# Side-chain swaps in a minibinder for a RimJ/RimL N-acetyltransferase

The starting design is a 65-residue minibinder that lays its first helix and its tail against a RimJ/RimL family protein N-acetyltransferase from Alteromonadaceae. Every structure and binding outcome here is computed, not measured.

Starting binder: SREEDFYRLLPILQILFFQFLNKIERNGGDPEEPLEEFIEKAKYFIDKYDNDDTGEFSDFNNPYQ

Target: MNTVIESGRVRFRQLTTEDVDFVLAITSDPDWLYFIGDRGVKEPDEAKQYINTSSSSFSQQGFGLWVVEIDVVEGDSRIGLCGFLHRSFLDCPDLGYAFLPHGRGQGLALEAVTLALRWAAKSGLNSQISAICRCDNTRSLHLLEKAGFTAMGKFFQRDVPSHQFFLKTIEPE

Computed backbone of the complex, before any changes:
Amino acid sequence: MNTVIESGRVRFRQLTTEDVDFVLAITSDPDWLYFIGDRGVKEPDEAKQYINTSSSSFSQQGFGLWVVEIDVVEGDSRIGLCGFLHRSFLDCPDLGYAFLPHGRGQGLALEAVTLALRWAAKSGLNSQISAICRCDNTRSLHLLEKAGFTAMGKFFQRDVPSHQFFLKTIEPE
Amino acid sequence: SREEDFYRLLPILQILFFQFLNKIERNGGDPEEPLEEFIEKAKYFIDKYDNDDTGEFSDFNNPYQ
Repeated sequence: MNTVIESGRVRFRQLTTEDVDFVLAITSDPDWLYFIGDRGVKEPDEAKQYINTSSSSFSQQGFGLWVVEIDVVEGDSRIGLCGFLHRSFLDCPDLGYAFLPHGRGQGLALEAVTLALRWAAKSGLNSQISAICRCDNTRSLHLLEKAGFTAMGKFFQRDVPSHQFFLKTIEPE
Repeated sequence: SREEDFYRLLPILQILFFQFLNKIERNGGDPEEPLEEFIEKAKYFIDKYDNDDTGEFSDFNNPYQ
């Protein structure tokens, strides 16, 4: 069931091929590149592939990264991505998100993460959700703590700052 | 290389260990089943990195607000 998910100021929808410009913008954002890394999305065809992979995640796993939208008077309503990722070494879905500058500083990221976690609870996705965040990304660490994640420990990656591993228990609705 | 394989494997083993500790706590402090699962998963990833198939080394950075 492909429904629009919404609460408060934010709503989620899946990426479509009309979002090529949005995908190019967010995957090339300096903070995306610094904290998340280069995903090789530089041309419209690569953005289309990113969108196709996102659609496949939803059809195959039942989750993925949604576009986060808000109501705007002018400018782009699309402020970021939020949702869940599969990782082979994790026992549960992993929370992921990214926001463009015009979606920051207004509490919208917390609203989006809260909506994603509520969706997970209602959907029976898993009894736990994980998150992974670089230790120097203090805004994201604070966001995860406010969203109720528990820091489990730091892990080392070569040539990058340490990352914090988080878990959150999801109460069924 | 062995050194490169080690640095790709290390964060995975650390995360597997954190998940193992969490499962012990959820299992009332009984480590038996969580330990068996941890060993099995660790062996899987160690074997995968010793062979030609290194599998996806997933992104560890989550976005910010």

Along that helix, binder I15 and F18 cover a hydrophobic patch formed by target F89, F155 and F165, while binder Q19 hydrogen-bonds to the target backbone. Binder K23 and K41 form salt bridges with target D91. Toward the tail, binder F60 also meets target F89 and F155.

## Trial 1: P11A+P63I

What happens when these two binder prolines are replaced?

Predicted binding is stronger. In the helix, A11 keeps target F155 but loses Q157. In the tail's strand, I63 trades target I36 and G96 for Y97, L144 and a backbone hydrogen bond to N137. Removing proline frees a backbone NH, which may suit both helix and strand. Both swaps carry forward.

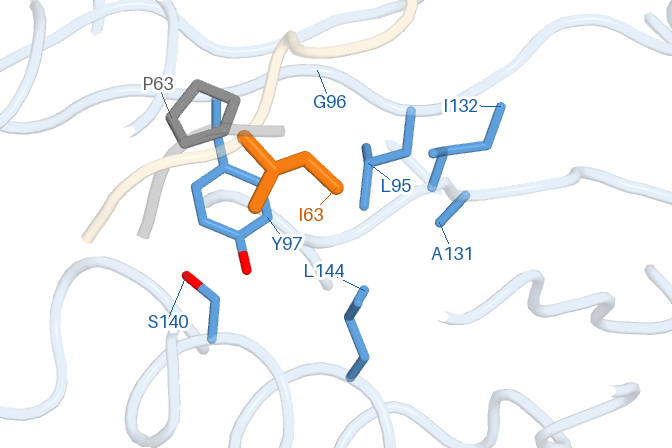
P63I, with the old side chain gray, the new one orange, and target residues including G96, Y97 and L144 blue. These views use one predicted model apiece and draw its polar contacts as dashes; some don't hold up in repeat predictions, and the text doesn't count them.

## Trial 2: E3Q+F18D

How does moving a negative charge along the helix compare with the best design so far?

It is expected to hurt. Q3 reduces a salt bridge with target R158 to a hydrogen bond. D18 bonds to the backbone of target G153, but puts a carboxylate against M152 and F165, where the phenyl ring probably fits better.

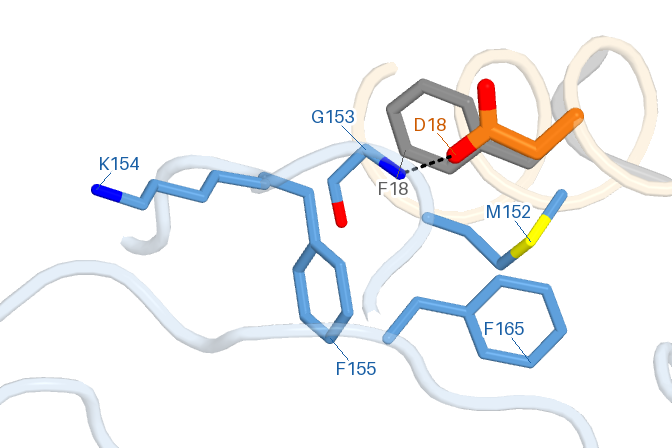
F18D beside target M152, G153 and F165.

## Trial 3: Y7Q+Q19N+N61F

What comes of new amides in the helix and a ring in the loop?

The result is a large predicted loss. Q7 adds a hydrogen bond to target R158, but the shorter N19 no longer bonds to the backbone of target F89 and D91. F61 exchanges target I36, R39 and H163 for Q157. The lost hydrogen bonds plausibly outweigh the new one.

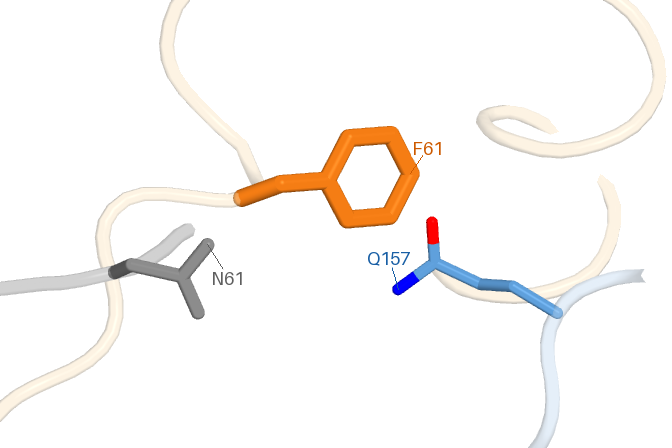
N61F near target Q157, with the old binder laid onto the new pose.

## Trial 4: N61I+N62M

Does it matter if neighboring asparagines turn hydrophobic?

Predicted affinity is about the same, and neither swap is kept. I61 loses a hydrogen bond to target H163. M62 adds contacts including target W32 and I36 while preserving backbone pairing with Y97, so gains and losses may cancel.

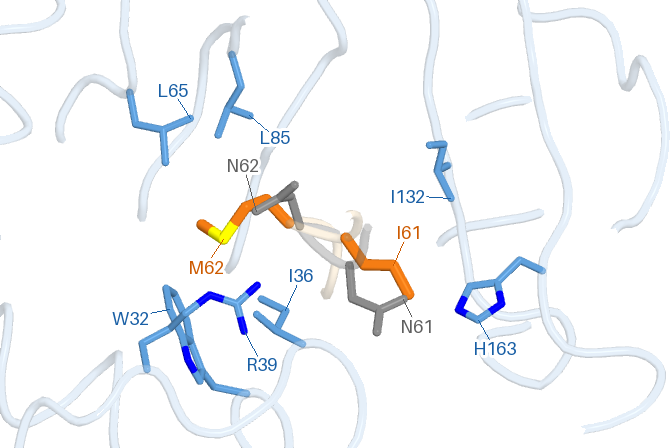
N61I+N62M among target W32, I36, L85 and H163.

## Trial 5: Q19F+F60L+N62I

How does the binder fare with these nonpolar replacements?

It is predicted to bind more weakly. F19 lies against target L90 and F165 but cannot make glutamine's hydrogen bonds. L60 loses target F155, and I62 gives up pairing with target Y97 for a backbone bond to R87. Any of these could contribute.

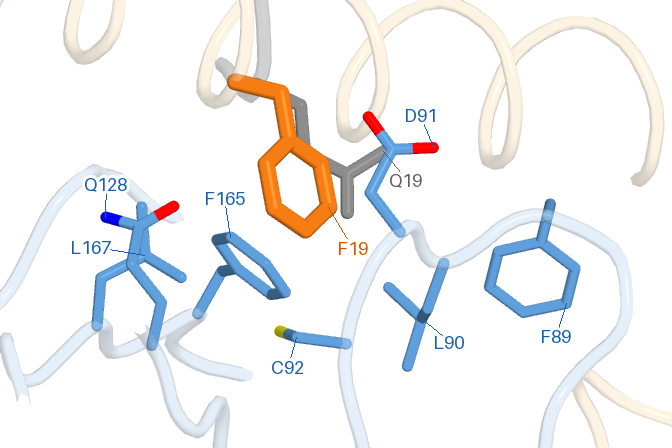
Q19F near target L90, D91 and F165.

## Trial 6: I12M+F45N+Q65F

What follows from changing two helices and the last residue?

Predicted affinity is lower. M12 retains target F89, whereas N45 lets go of target S88 and F89. F65 abandons hydrogen bonds to target R139 and S140 for the surface around W32 and F35, apparently too little compensation.

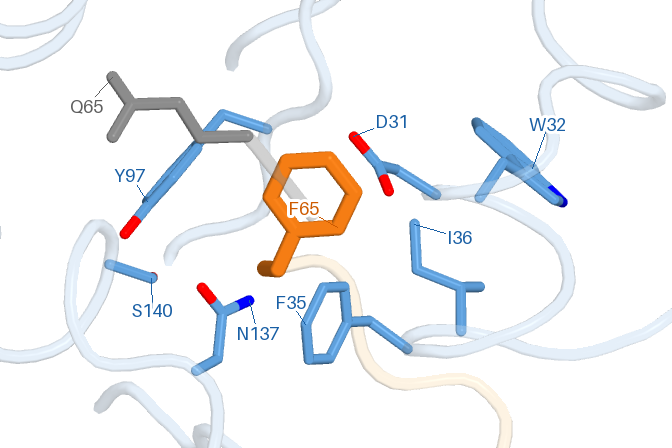
Q65F with target W32, F35 and S140, the old binder overlaid on the new pose.

## Trial 7: I15W+N22D+Q65Y

What do two aromatic side chains and an acid do?

Predicted binding is far weaker. W15 adds target L90 and I132, and D22 keeps the hydrogen bond to target Q128. Y65 leaves target R139 and S140 to pair with Y97. Binder F45 also loses target S88, perhaps because tryptophan's bulk shifts the helices.

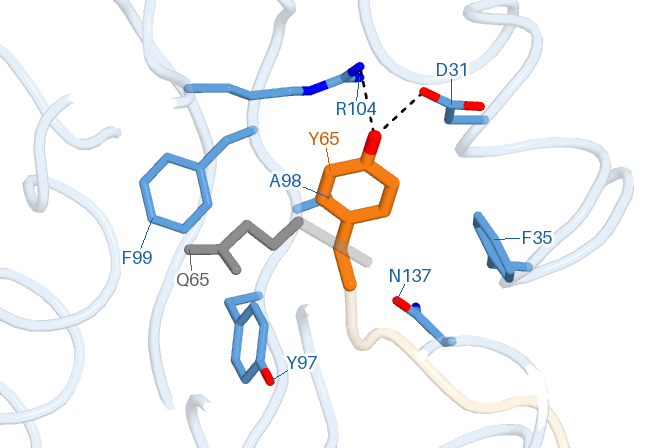
Q65Y beside target D31, F35 and Y97.

## Trial 8: E56D+Y64V

What is the effect of shrinking these two side chains?

Predicted binding is essentially unchanged, so the best design so far stands. D56 loses the hydrogen bond to target S88. V64 loses tyrosine's bonds to target D31 and R104 but keeps backbone pairing with Y97 and F99, which may matter more.

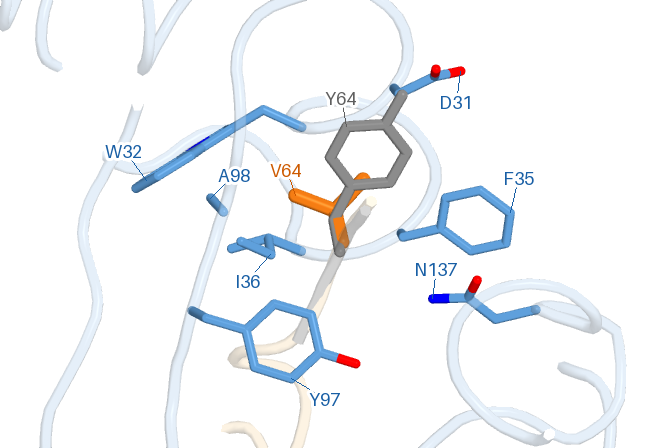
Y64V near target D31, F35 and I36.

## Trial 9: E3M+N22G+F60Y

What if the helix sheds polar groups while the loop gains a hydroxyl?

This is expected to hurt badly. M3 forfeits the salt bridge to target R158, and G22 the hydrogen bond to target Q128. Y60 leaves target F89, F155 and Q157 altogether. Its hydroxyl may be costly to bury, and glycine may loosen the helix.

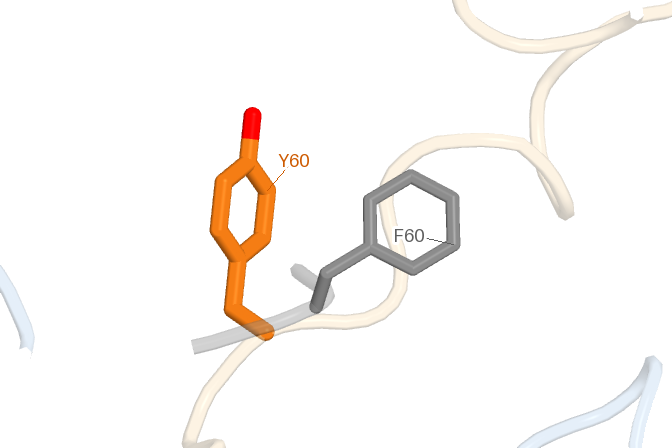
F60Y, with the old binder laid onto the new pose and no target residue close enough to draw.

## Trial 10: Q19R+R26A+F60R

How does removing one arginine and adding two play out?

It brings a predicted loss. R19 gains a salt bridge with target D91 but sacrifices glutamine's bonds to the target backbone. Neither A26 nor R60 holds a lasting contact, and a charge at binder position 60 probably suits the aromatic patch poorly.

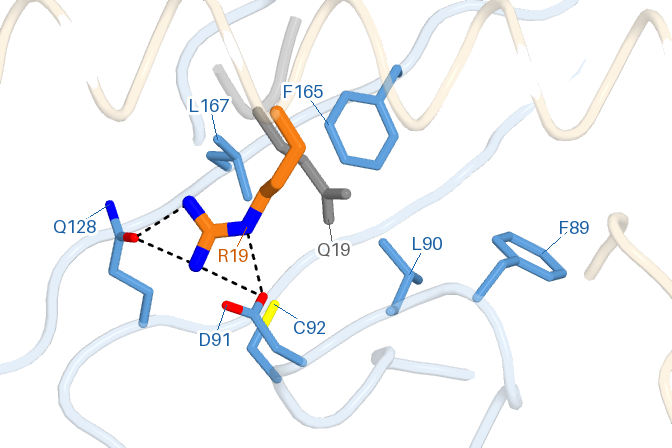
Q19R beside target D91, Q128 and L167.

## Trial 11: F18Q+D59W

What happens when the helix loses a ring and the loop gains one?

Predicted affinity is much lower. Q18 keeps target G153 and F165 but loses M152 and K154. W59 reaches target F89 while losing a backbone bond to R87. A polar group on the hydrophobic patch, a disturbed loop or both could be responsible.

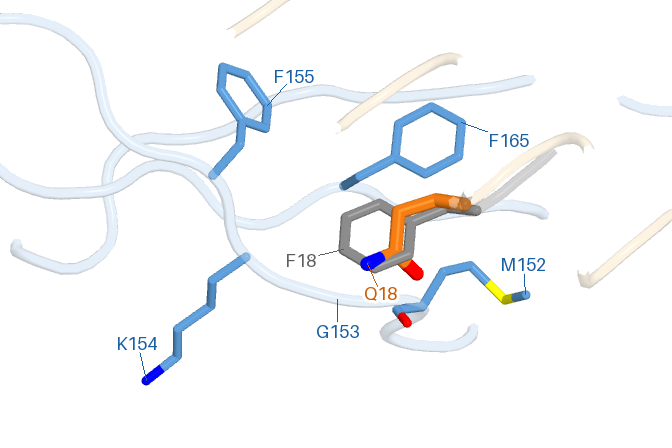
F18Q with target M152, G153 and F165.

## Trial 12: Y7D+Q19K+F60W

Where do two new charges and a larger ring leave the design?

It is predicted to bind more weakly. D7 and K19 form salt bridges with target R158 and D91, respectively. However, K19 lacks glutamine's bonds to the target backbone, and W60 loses target Q157. The added charge pairs seem unable to compensate.

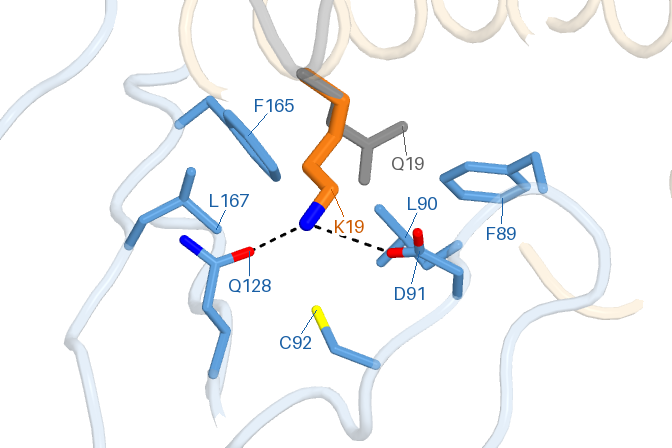
Q19K near target D91, Q128 and F165.

## Trial 13: N62H+Y64W

What do larger side chains on the strand change?

Predicted affinity holds roughly level, and the swaps are not retained. H62 adds a hydrogen bond to target R87. W64 spreads onto target D29 and W32 but loses hydrogen bonds to D31, F99 and R104. Both still pair with target Y97, possibly steadying the strand.

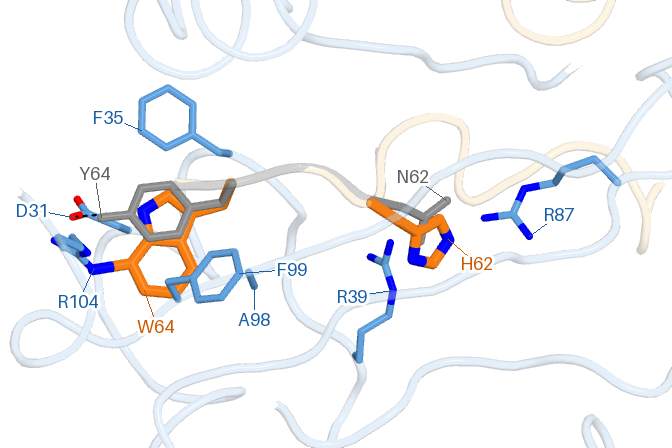
N62H+Y64W among target D31, F35, R87 and R104.

## Trial 14: I15F+E56D+Y64N

How does a ring in the helix combine with smaller residues toward the tail?

The predicted loss is large. F15 adds target L90 and I132, yet binder A11 slips off target F155. N64 loses backbone pairing with target Y97 and F99. D56 again drops its bond to target S88, but trial 8 tolerates that, making the other swaps likelier causes.

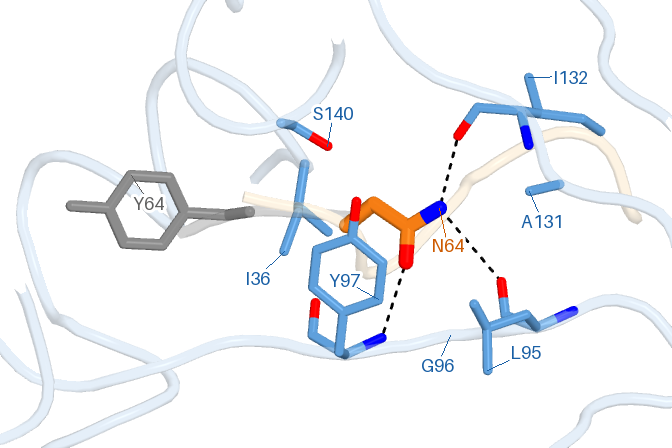
Y64N near target I36, G96 and Y97.

## Trial 15: A11I+N22H+Y64I

What results from two isoleucines and a histidine?

Together they are expected to hurt. I11 adds target Q157, and H22 keeps the bond to target Q128. I64 loses backbone pairing with target Y97 and F99, a plausible cost. The contacts do not explain why the similar valine preserves that pairing.

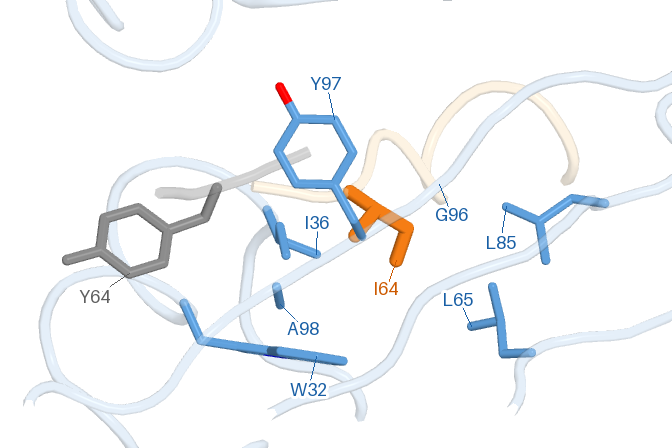
Y64I with target I36, Y97 and A98, the old binder overlaid on the new pose.

## Trial 16: Y7E+I15V+F18L

What do an acid and two smaller hydrophobic residues do for the helix?

The design is predicted to bind more tightly, and all three swaps are kept. E7 forms a salt bridge with target R158, as binder E3 loses its own, and also bonds to that arginine's backbone. V15 retains target F89, F155 and F165, while L18 keeps target G153 and F165 but sheds M152 and K154. Binder A11, L16 and N22 gain contacts, suggesting that the helix settles closer, though no swap can be credited alone.

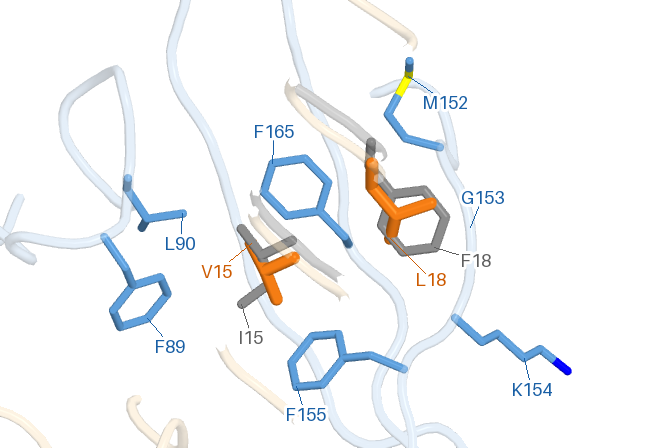
I15V+F18L against target F89, G153, F155 and F165.

## The resulting design

The best design overall carries Y7E+P11A+I15V+F18L+P63I. Its predicted affinity is higher than the starting design's, and its interface is modelled with confidence.

Final binder: SREEDFERLLAILQVLFLQFLNKIERNGGDPEEPLEEFIEKAKYFIDKYDNDDTGEFSDFNNIYQ

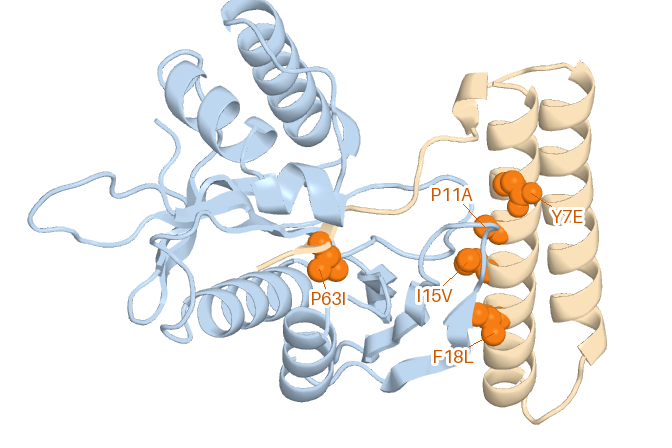
The whole final complex, with the target pale blue, the binder pale orange and side chains that differ from the start as orange spheres.

## What this target wants

Because every trial combines swaps, single-position preferences are inferences. On the helix, the predictions favor valine or isoleucine at binder position 15 and leucine or phenylalanine at 18, covering the patch around target F89, F155 and F165. They disfavor aromatics at 15 and polar residues at 18. Binder E7 suits target R158, although extra salt bridges do not ensure a predicted gain.

The predictions also favor keeping binder Q19 for its reach to the target backbone, N22 beside target Q128, and F60 on the aromatic patch. Every trial replacing any of them gives a predicted loss.

Finally, they favor alanine and isoleucine over proline at binder positions 11 and 63, with a strand that pairs with target Y97. Binder position 62 accepts asparagine, methionine or histidine, and 64 accepts tyrosine, valine or tryptophan, all of which preserve that pairing. Swaps that break it are best avoided, even when they add contacts elsewhere.